# Point mutations in a minibinder against a YdhG-like domain-containing protein

The binder covered a mostly helical surface near the N-terminus of a YdhG-like domain-containing protein, together with an adjacent loop from late in the target chain. All structures and binding effects described here were predicted by computation, and none is an experimental measurement.

Target sequence: MLREIDQFYLHQNDPVRSCLIALRNYILTFNDQFTETWKYKMPCYCYKGKHFCYLWIDKKTREPYVLLVEGRQIDHPDLEAGDRSRMKILRIKPNEDLPVETLNTIFEQLVRLV

Starting minibinder, 71 residues: NEDKEKLELALAYLKASLRIKGISLEGFANLIKRAVELAKFVPFGEALEKEIKKGGYSKKQFAILEKAAKQ

Predicted structure:
Amino acid sequence: MLREIDQFYLHQNDPVRSCLIALRNYILTFNDQFTETWKYKMPCYCYKGKHFCYLWIDKKTREPYVLLVEGRQIDHPDLEAGDRSRMKILRIKPNEDLPVETLNTIFEQLVRLV
Amino acid sequence: NEDKEKLELALAYLKASLRIKGISLEGFANLIKRAVELAKFVPFGEALEKEIKKGGYSKKQFAILEKAAKQ
């Protein structure tokens, strides 16, 4: 029986599915302190045992995004806070290569805060 | 059925490697490791060989894929 997190990835349509799996791989290979769990019915990635980010899909735009738990602690032009007091999102264009340079910049800043 | 879903997801992990420009060998190996774990007890080796023949993998990536196909 597939785990709920596996069903999450399986049930997305490409190119969103491939994009989300690529994001998962980026996170888990950023360094060896990232782990995967399932929380709030979303893929959740922990850094040193603390919730670091989630992967999700904007229902209106169907655009995948990275929900960064401590996003408010950094400034980056591609991060959006919206009405969130603590978190920010990074929207990912599912038909393009992953924005690895942007992801590196954001993740390098955020992991230094933990 | 569940076996078909496991195979489909395992192949999705393999195909996602093509979305990661400049993927490290460690990142590729982790993706393939997850695909193998998902495909445990299903006939993944035949599907993997078919995907490999489509091309796009480096020599070092092929070595990882060949090891996985023997699972």

In the starting model, the binder's first helix ran from target M1, past D6, L10 and R17, to I21 and the loop around P94. Its second helix lay against target N25. Each mutant was made from the running best, initially the starting design, and compared with it.

(1) R34H left predicted binding about the same and was not kept. Binder R34, in the second helix, had formed a salt bridge with target D6 while lying near the like charges of R3 and R24. Histidine instead made a hydrogen bond to target R24. Relief of repulsion and the new bond may have offset the lost ion pair.

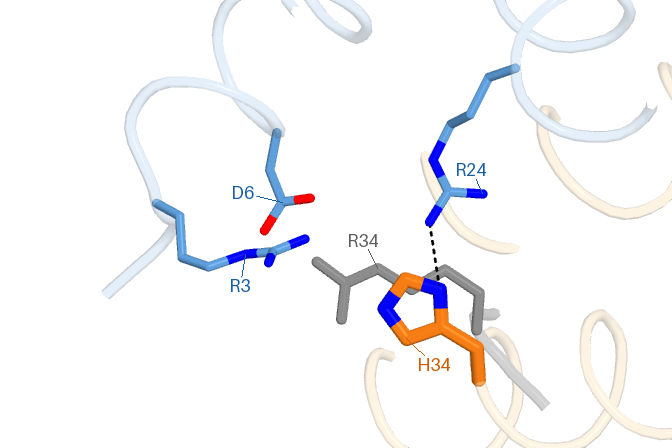
R34H beside target R3, D6 and R24, with the old side chain in gray, the new one in orange and target residues in blue. These views use one predicted model apiece and draw its polar contacts as dashes; the description keeps to bonds found in a majority of the models.

(2) L31M scored about level with the running best, which remained the starting design. Leucine and methionine both rested against target N25 from the binder's second helix. The two are nonpolar and similar in size, which probably let them cover this spot about equally well.

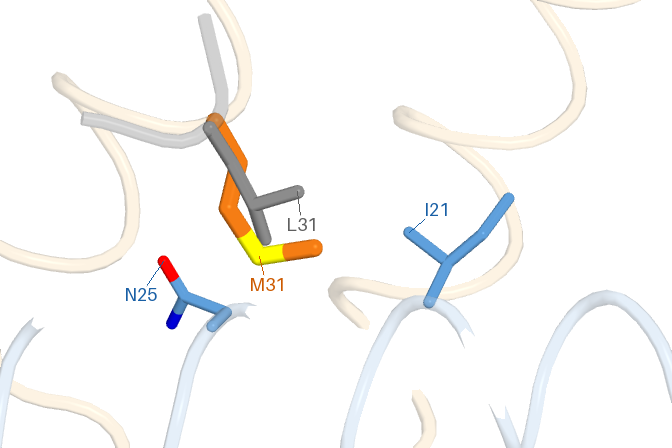
L31M with target I21 and N25.

(3) R19P was predicted to be severely damaging and was discarded. Binder R19, at the end of the first helix, had hydrogen-bonded to the backbone of target P15, P94 and E96 and lain against S18 and C19. The mutant could not be placed reliably on the target. Proline has neither the reach nor the hydrogen-bond donors of arginine, and it may also have distorted the end of the helix.

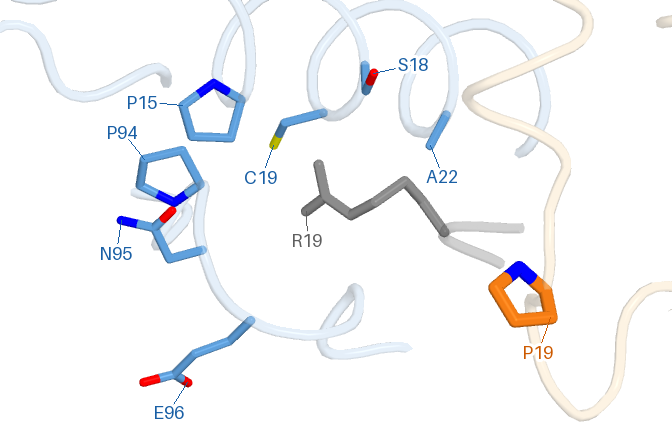
R19P laid onto the earlier design's pose, near target P15, S18, C19, P94 and E96.

(4) Y13I was expected to enhance affinity greatly and became the running best. The tyrosine, in the first helix, had contacted target I21 and R24. Isoleucine kept the I21 contact, and its backbone formed a hydrogen bond to target N25. Binder I20 and L31 gained contacts with target Y26 and T29, respectively, while binder L9 lost target Y9 and L10, and binder A12 lost target R17. This redistribution suggested that a smaller aliphatic side chain let the binder settle differently along the target helix.

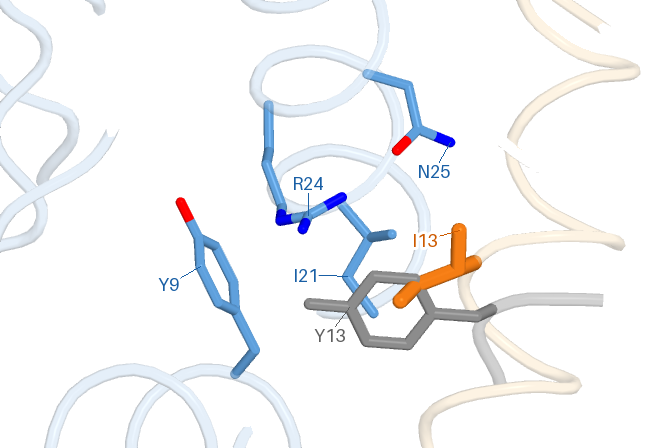
Y13I with target Y9, I21, R24 and N25.

(5) L9K scored far below the running best and was rejected. Binder L9, in the first helix, had rested against target D6, and the lysine mutant yielded no dependable binding geometry. Although lysine can pair with aspartate, the cost of burying a flexible, charged group between the helices may have outweighed any attraction.

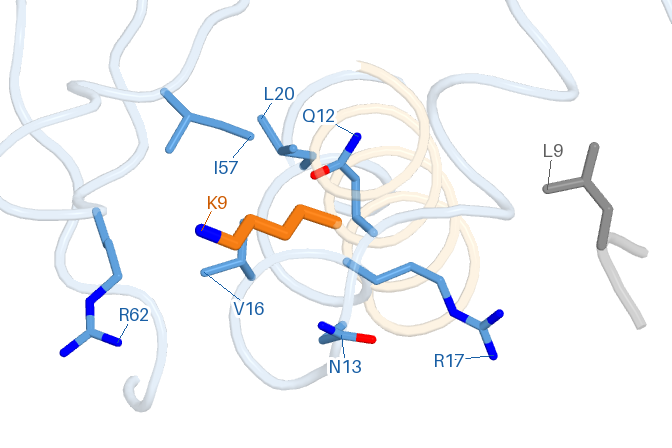
L9K superimposed on the earlier design's pose, with target residues including Q12, N13, V16, R17 and L20.

(6) L31I strengthened predicted binding and was carried forward with Y13I. Isoleucine touched target N25 and T29, as leucine had. The neighbouring binder residue N30 gained contact with T29, while binder E8 no longer packed against target R17. Because position 31 kept its partners, the benefit plausibly came from shape, with branching nearer the backbone seating the second helix more closely.

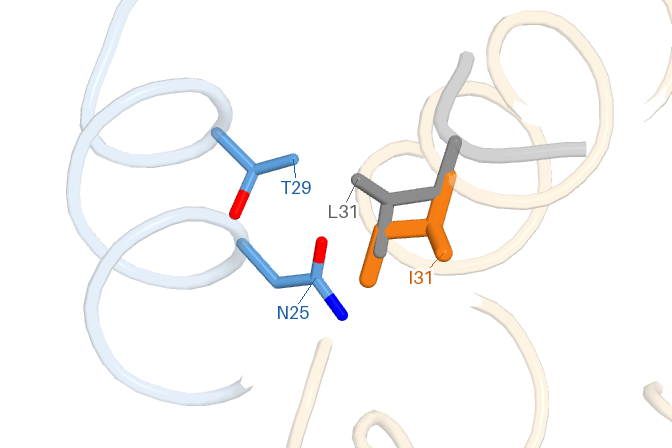
L31I against target N25 and T29.

(7) I31H was expected to reduce affinity sharply, and isoleucine was retained. Histidine stayed against target N25 and added a hydrogen bond to it, but neither it nor binder N30 touched target T29 any longer. The polar bond appeared to be poor compensation for the fit of the aliphatic side chain.

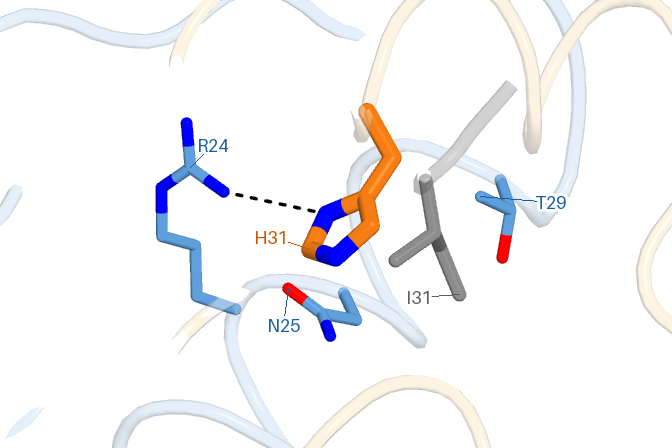
I31H with target R24, N25 and T29.

(8) L9Q made predicted binding much weaker and was dropped. Glutamine preserved the leucine's contact with target D6 and also hydrogen-bonded to it. Binder E8 regained packing against target R17 and binder R34 bonded to target N25, whereas binder K6 lost target L2. An amide must shed water to enter an interface, and the new bonds may not have repaid that cost.

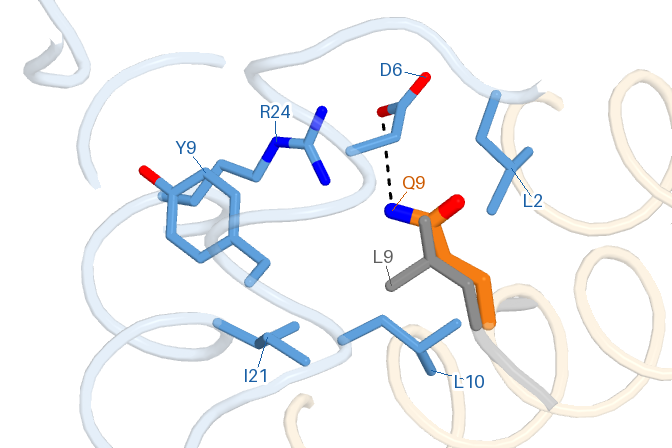
L9Q among target L2, D6, Y9, L10, I21 and R24.

(9) E2I was predicted to be tolerated, without displacing the running best. Binder E2, at the start of the first helix, had touched target M1 and hydrogen-bonded to the backbone of M1 and L2. Isoleucine retained only the packing against M1. Those bonds therefore seemed to contribute little, as is common between exposed chain ends.

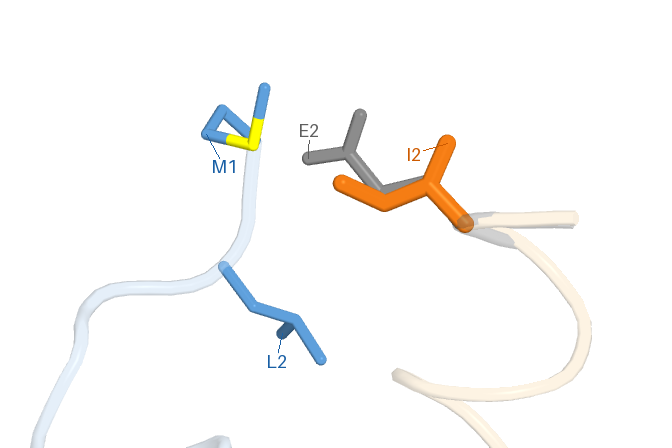
E2I beside target M1 and L2.

(10) I31W was predicted to be highly damaging and was not adopted. Where isoleucine had met target N25 and T29, tryptophan met A22 and N25. Binder I13 lost its backbone bond to target N25, and binder K6 and I20 lost target L2 and A22, respectively. New contacts joined binder L9 to target L10, binder A16 to target S18 and, through a salt bridge, binder K15 to target D14. Such widespread changes suggested that the bulky ring pushed the binder out of its preferred position.

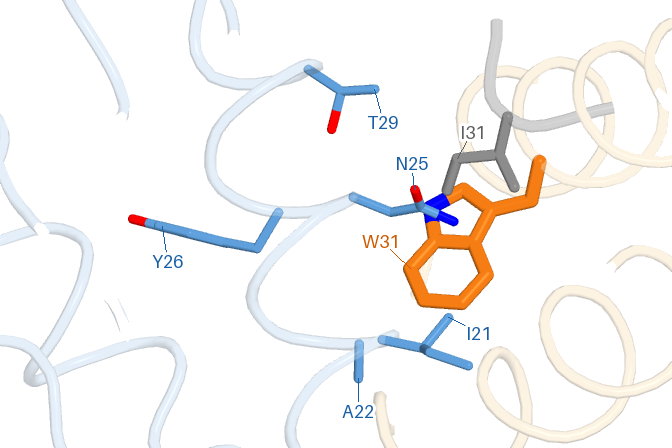
I31W with target I21, A22, N25, Y26 and T29.

(11) L9N scored below the running best, so leucine stayed. Asparagine still touched target D6, and binder R34 gained a hydrogen bond to target N25, but binder K6 and N30 parted from target L2 and T29, respectively. Asparagine is close to leucine in shape, so its polarity or lower helix propensity was the likelier cause.

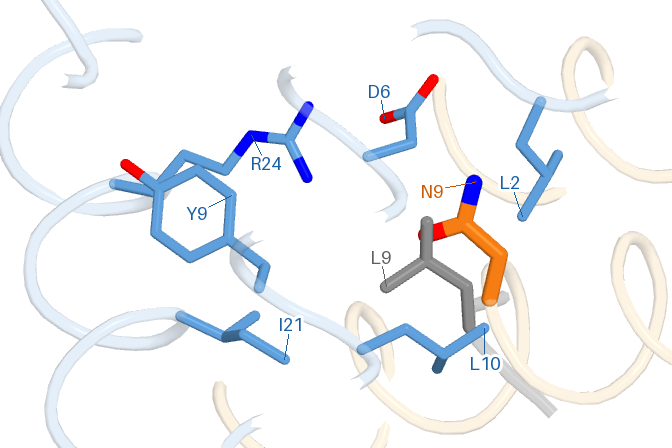
L9N among target L2, D6, Y9, L10, I21 and R24.

(12) A16F was expected to reduce affinity greatly and was discarded. The alanine methyl group, on the first helix, had sat against target I21 and A22. With phenylalanine, no reliable bound arrangement was obtained. The helices probably approached too closely here to admit an aromatic ring.

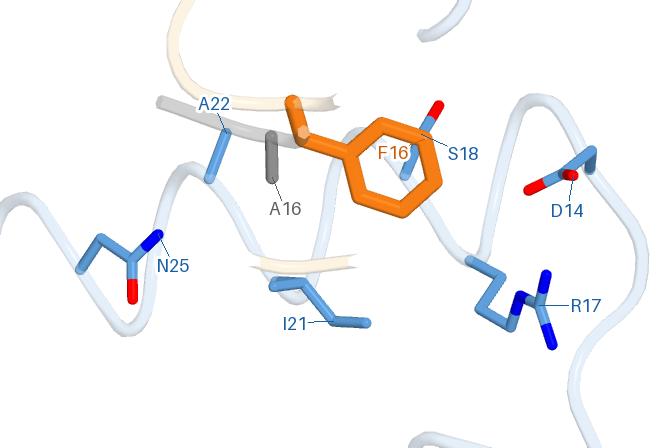
A16F with target D14, R17, S18, I21, A22 and N25.

(13) E2D made no appreciable difference to predicted binding and was not carried forward. Aspartate reproduced the glutamate's packing against target M1 and its hydrogen bonds to the backbone of M1 and L2. This end of the interface apparently had enough freedom to accommodate a shorter side chain.

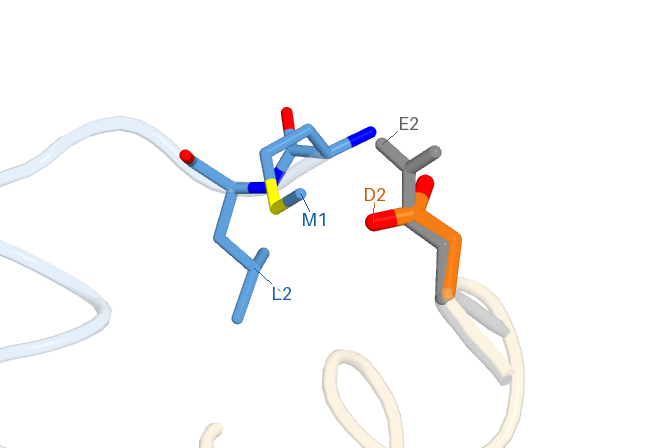
E2D beside target M1 and L2.

(14) R19I scored far below the running best and was rejected. In the running best, arginine bonded to target S18 and the backbone of P15, P94 and E96, lay along S18, C19 and A22, and shared a main-chain hydrogen bond with L98. Isoleucine kept only the A22 contact. Binder N30 also lost target T29, and binder R34 left target L28 for a salt bridge with D6, near the like charge of R3. A short, branched side chain seemed unable to reach between the target's helix and loop.

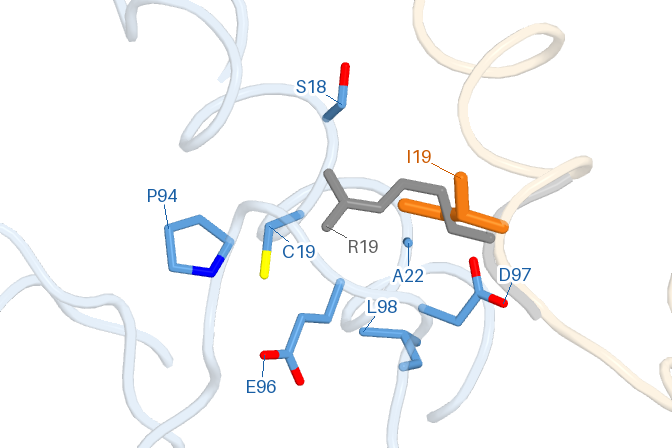
R19I with target S18, C19, A22, P94, E96, D97 and L98.

(15) F62K was predicted to be advantageous, making Y13I/L31I/F62K the running best. Position 62 lay in the binder's fourth helix, where neither residue made a persistent contact with the target, so the contacts did not explain the gain. Lysine may have suited the binder's own surface or fold better than phenylalanine.

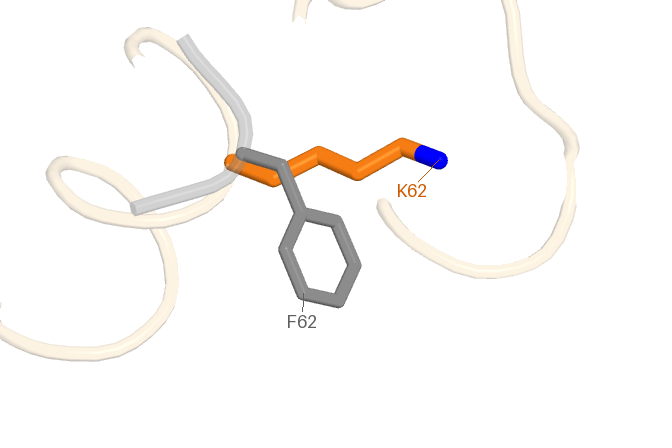
F62K, with no target residue close enough to be drawn.

(16) L9Y scored on a par with the running best and was not kept. Leucine had touched only target D6. Tyrosine retained that contact, hydrogen-bonded to D6 and extended to the target's Y9 and I21, while binder E2 lost its bond to the backbone of target L2. Set beside the lysine, glutamine and asparagine mutants, this suggested that position 9 needed a substantial nonpolar surface, which either leucine or an aromatic ring could supply.

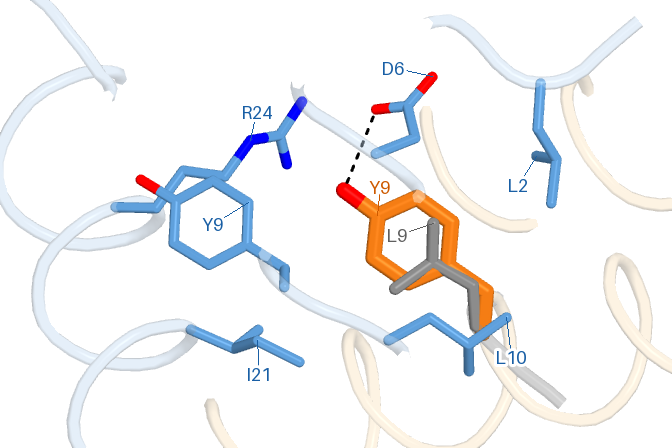
Binder mutation L9Y among target L2, D6, Y9, L10, I21 and R24.

(17) I31H, now in the background containing F62K, again gave much weaker predicted binding and was dropped. This time histidine kept both of isoleucine's partners, target N25 and T29, and bonded to the N25 backbone. Binder N30 lost target T29 and binder R19 lost target A22, although binder E8 gained packing against target R17. The repeated penalty suggested that a flat, polar ring fitted poorly even when it reached the same residues.

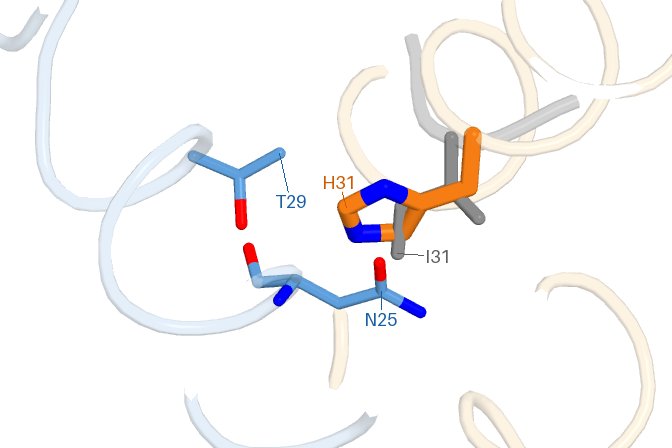
I31H against target N25 and T29.

(18) R19M was predicted to be tolerated, and the running best kept its arginine. Methionine gave up the side-chain hydrogen bonds but preserved the packing along target S18, C19 and A22 and the main-chain bond with L98. Binder I20 lost contact with target A22. The contrast with isoleucine implied that a long, flexible side chain mattered more here than charge or side-chain hydrogen bonding.

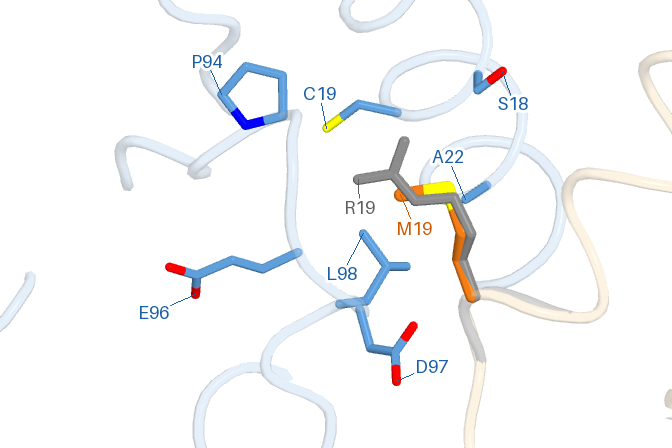
R19M with target S18, C19, A22, P94, E96, D97 and L98.

(19) L14V was expected to enhance affinity and was incorporated into the running best. Although position 14 adjoined binder I13 in the first helix, neither leucine nor valine consistently touched the target. The contacts offered no explanation, and an indirect effect on the binder's internal packing remained only a possibility.

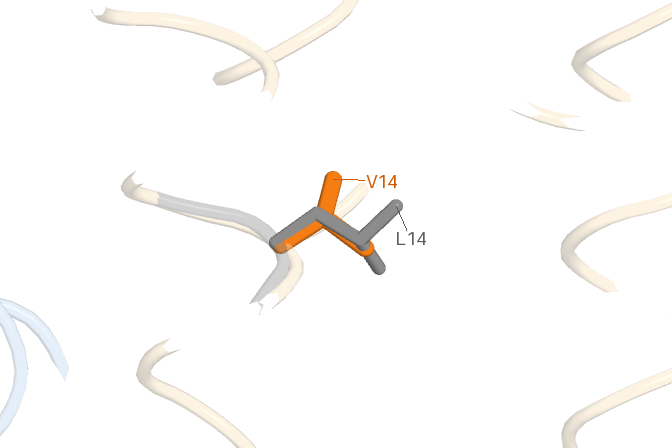
L14V, with no target residue near enough to appear.

The best design overall was Y13I/L14V/L31I/F62K. Its predicted binding was much stronger than that of the starting design, and its interface was modelled with confidence.

Final sequence: NEDKEKLELALAIVKASLRIKGISLEGFANIIKRAVELAKFVPFGEALEKEIKKGGYSKKQKAILEKAAKQ

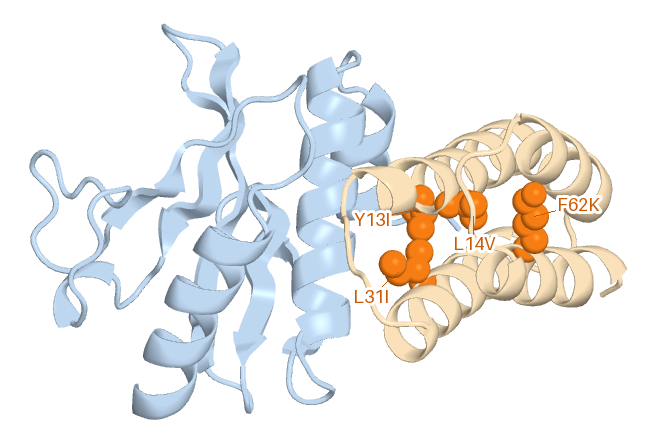
The whole final complex, with the target in pale blue, the binder in pale orange and the side chains that differ from the start as orange spheres.

Overall, the predictions favored compact nonpolar side chains along the target helix bearing I21, A22, N25 and T29. On the binder, these were isoleucine at 13 against target I21, alanine at 16 against I21 and A22, and isoleucine at 31 against N25 and T29. Binder I20, which was never varied, joined this helix to target L98. Binder position 19 called for a long, flexible residue, arginine or methionine, lying along target S18, C19 and A22. Binder position 9 called for leucine or tyrosine, despite facing the acidic target D6. Binder positions 2 and 34 accepted the substitutions tried, and valine at 14 and lysine at 62 were preferred without steady target contact.

The predictions disfavored aromatic bulk at binder positions 13, 16 and 31, histidine at 31, lysine or an amide at 9, and proline or isoleucine at 19. On this surface, added hydrogen bonds did not make up for the loss of a well-fitted nonpolar side chain in the modelled binding.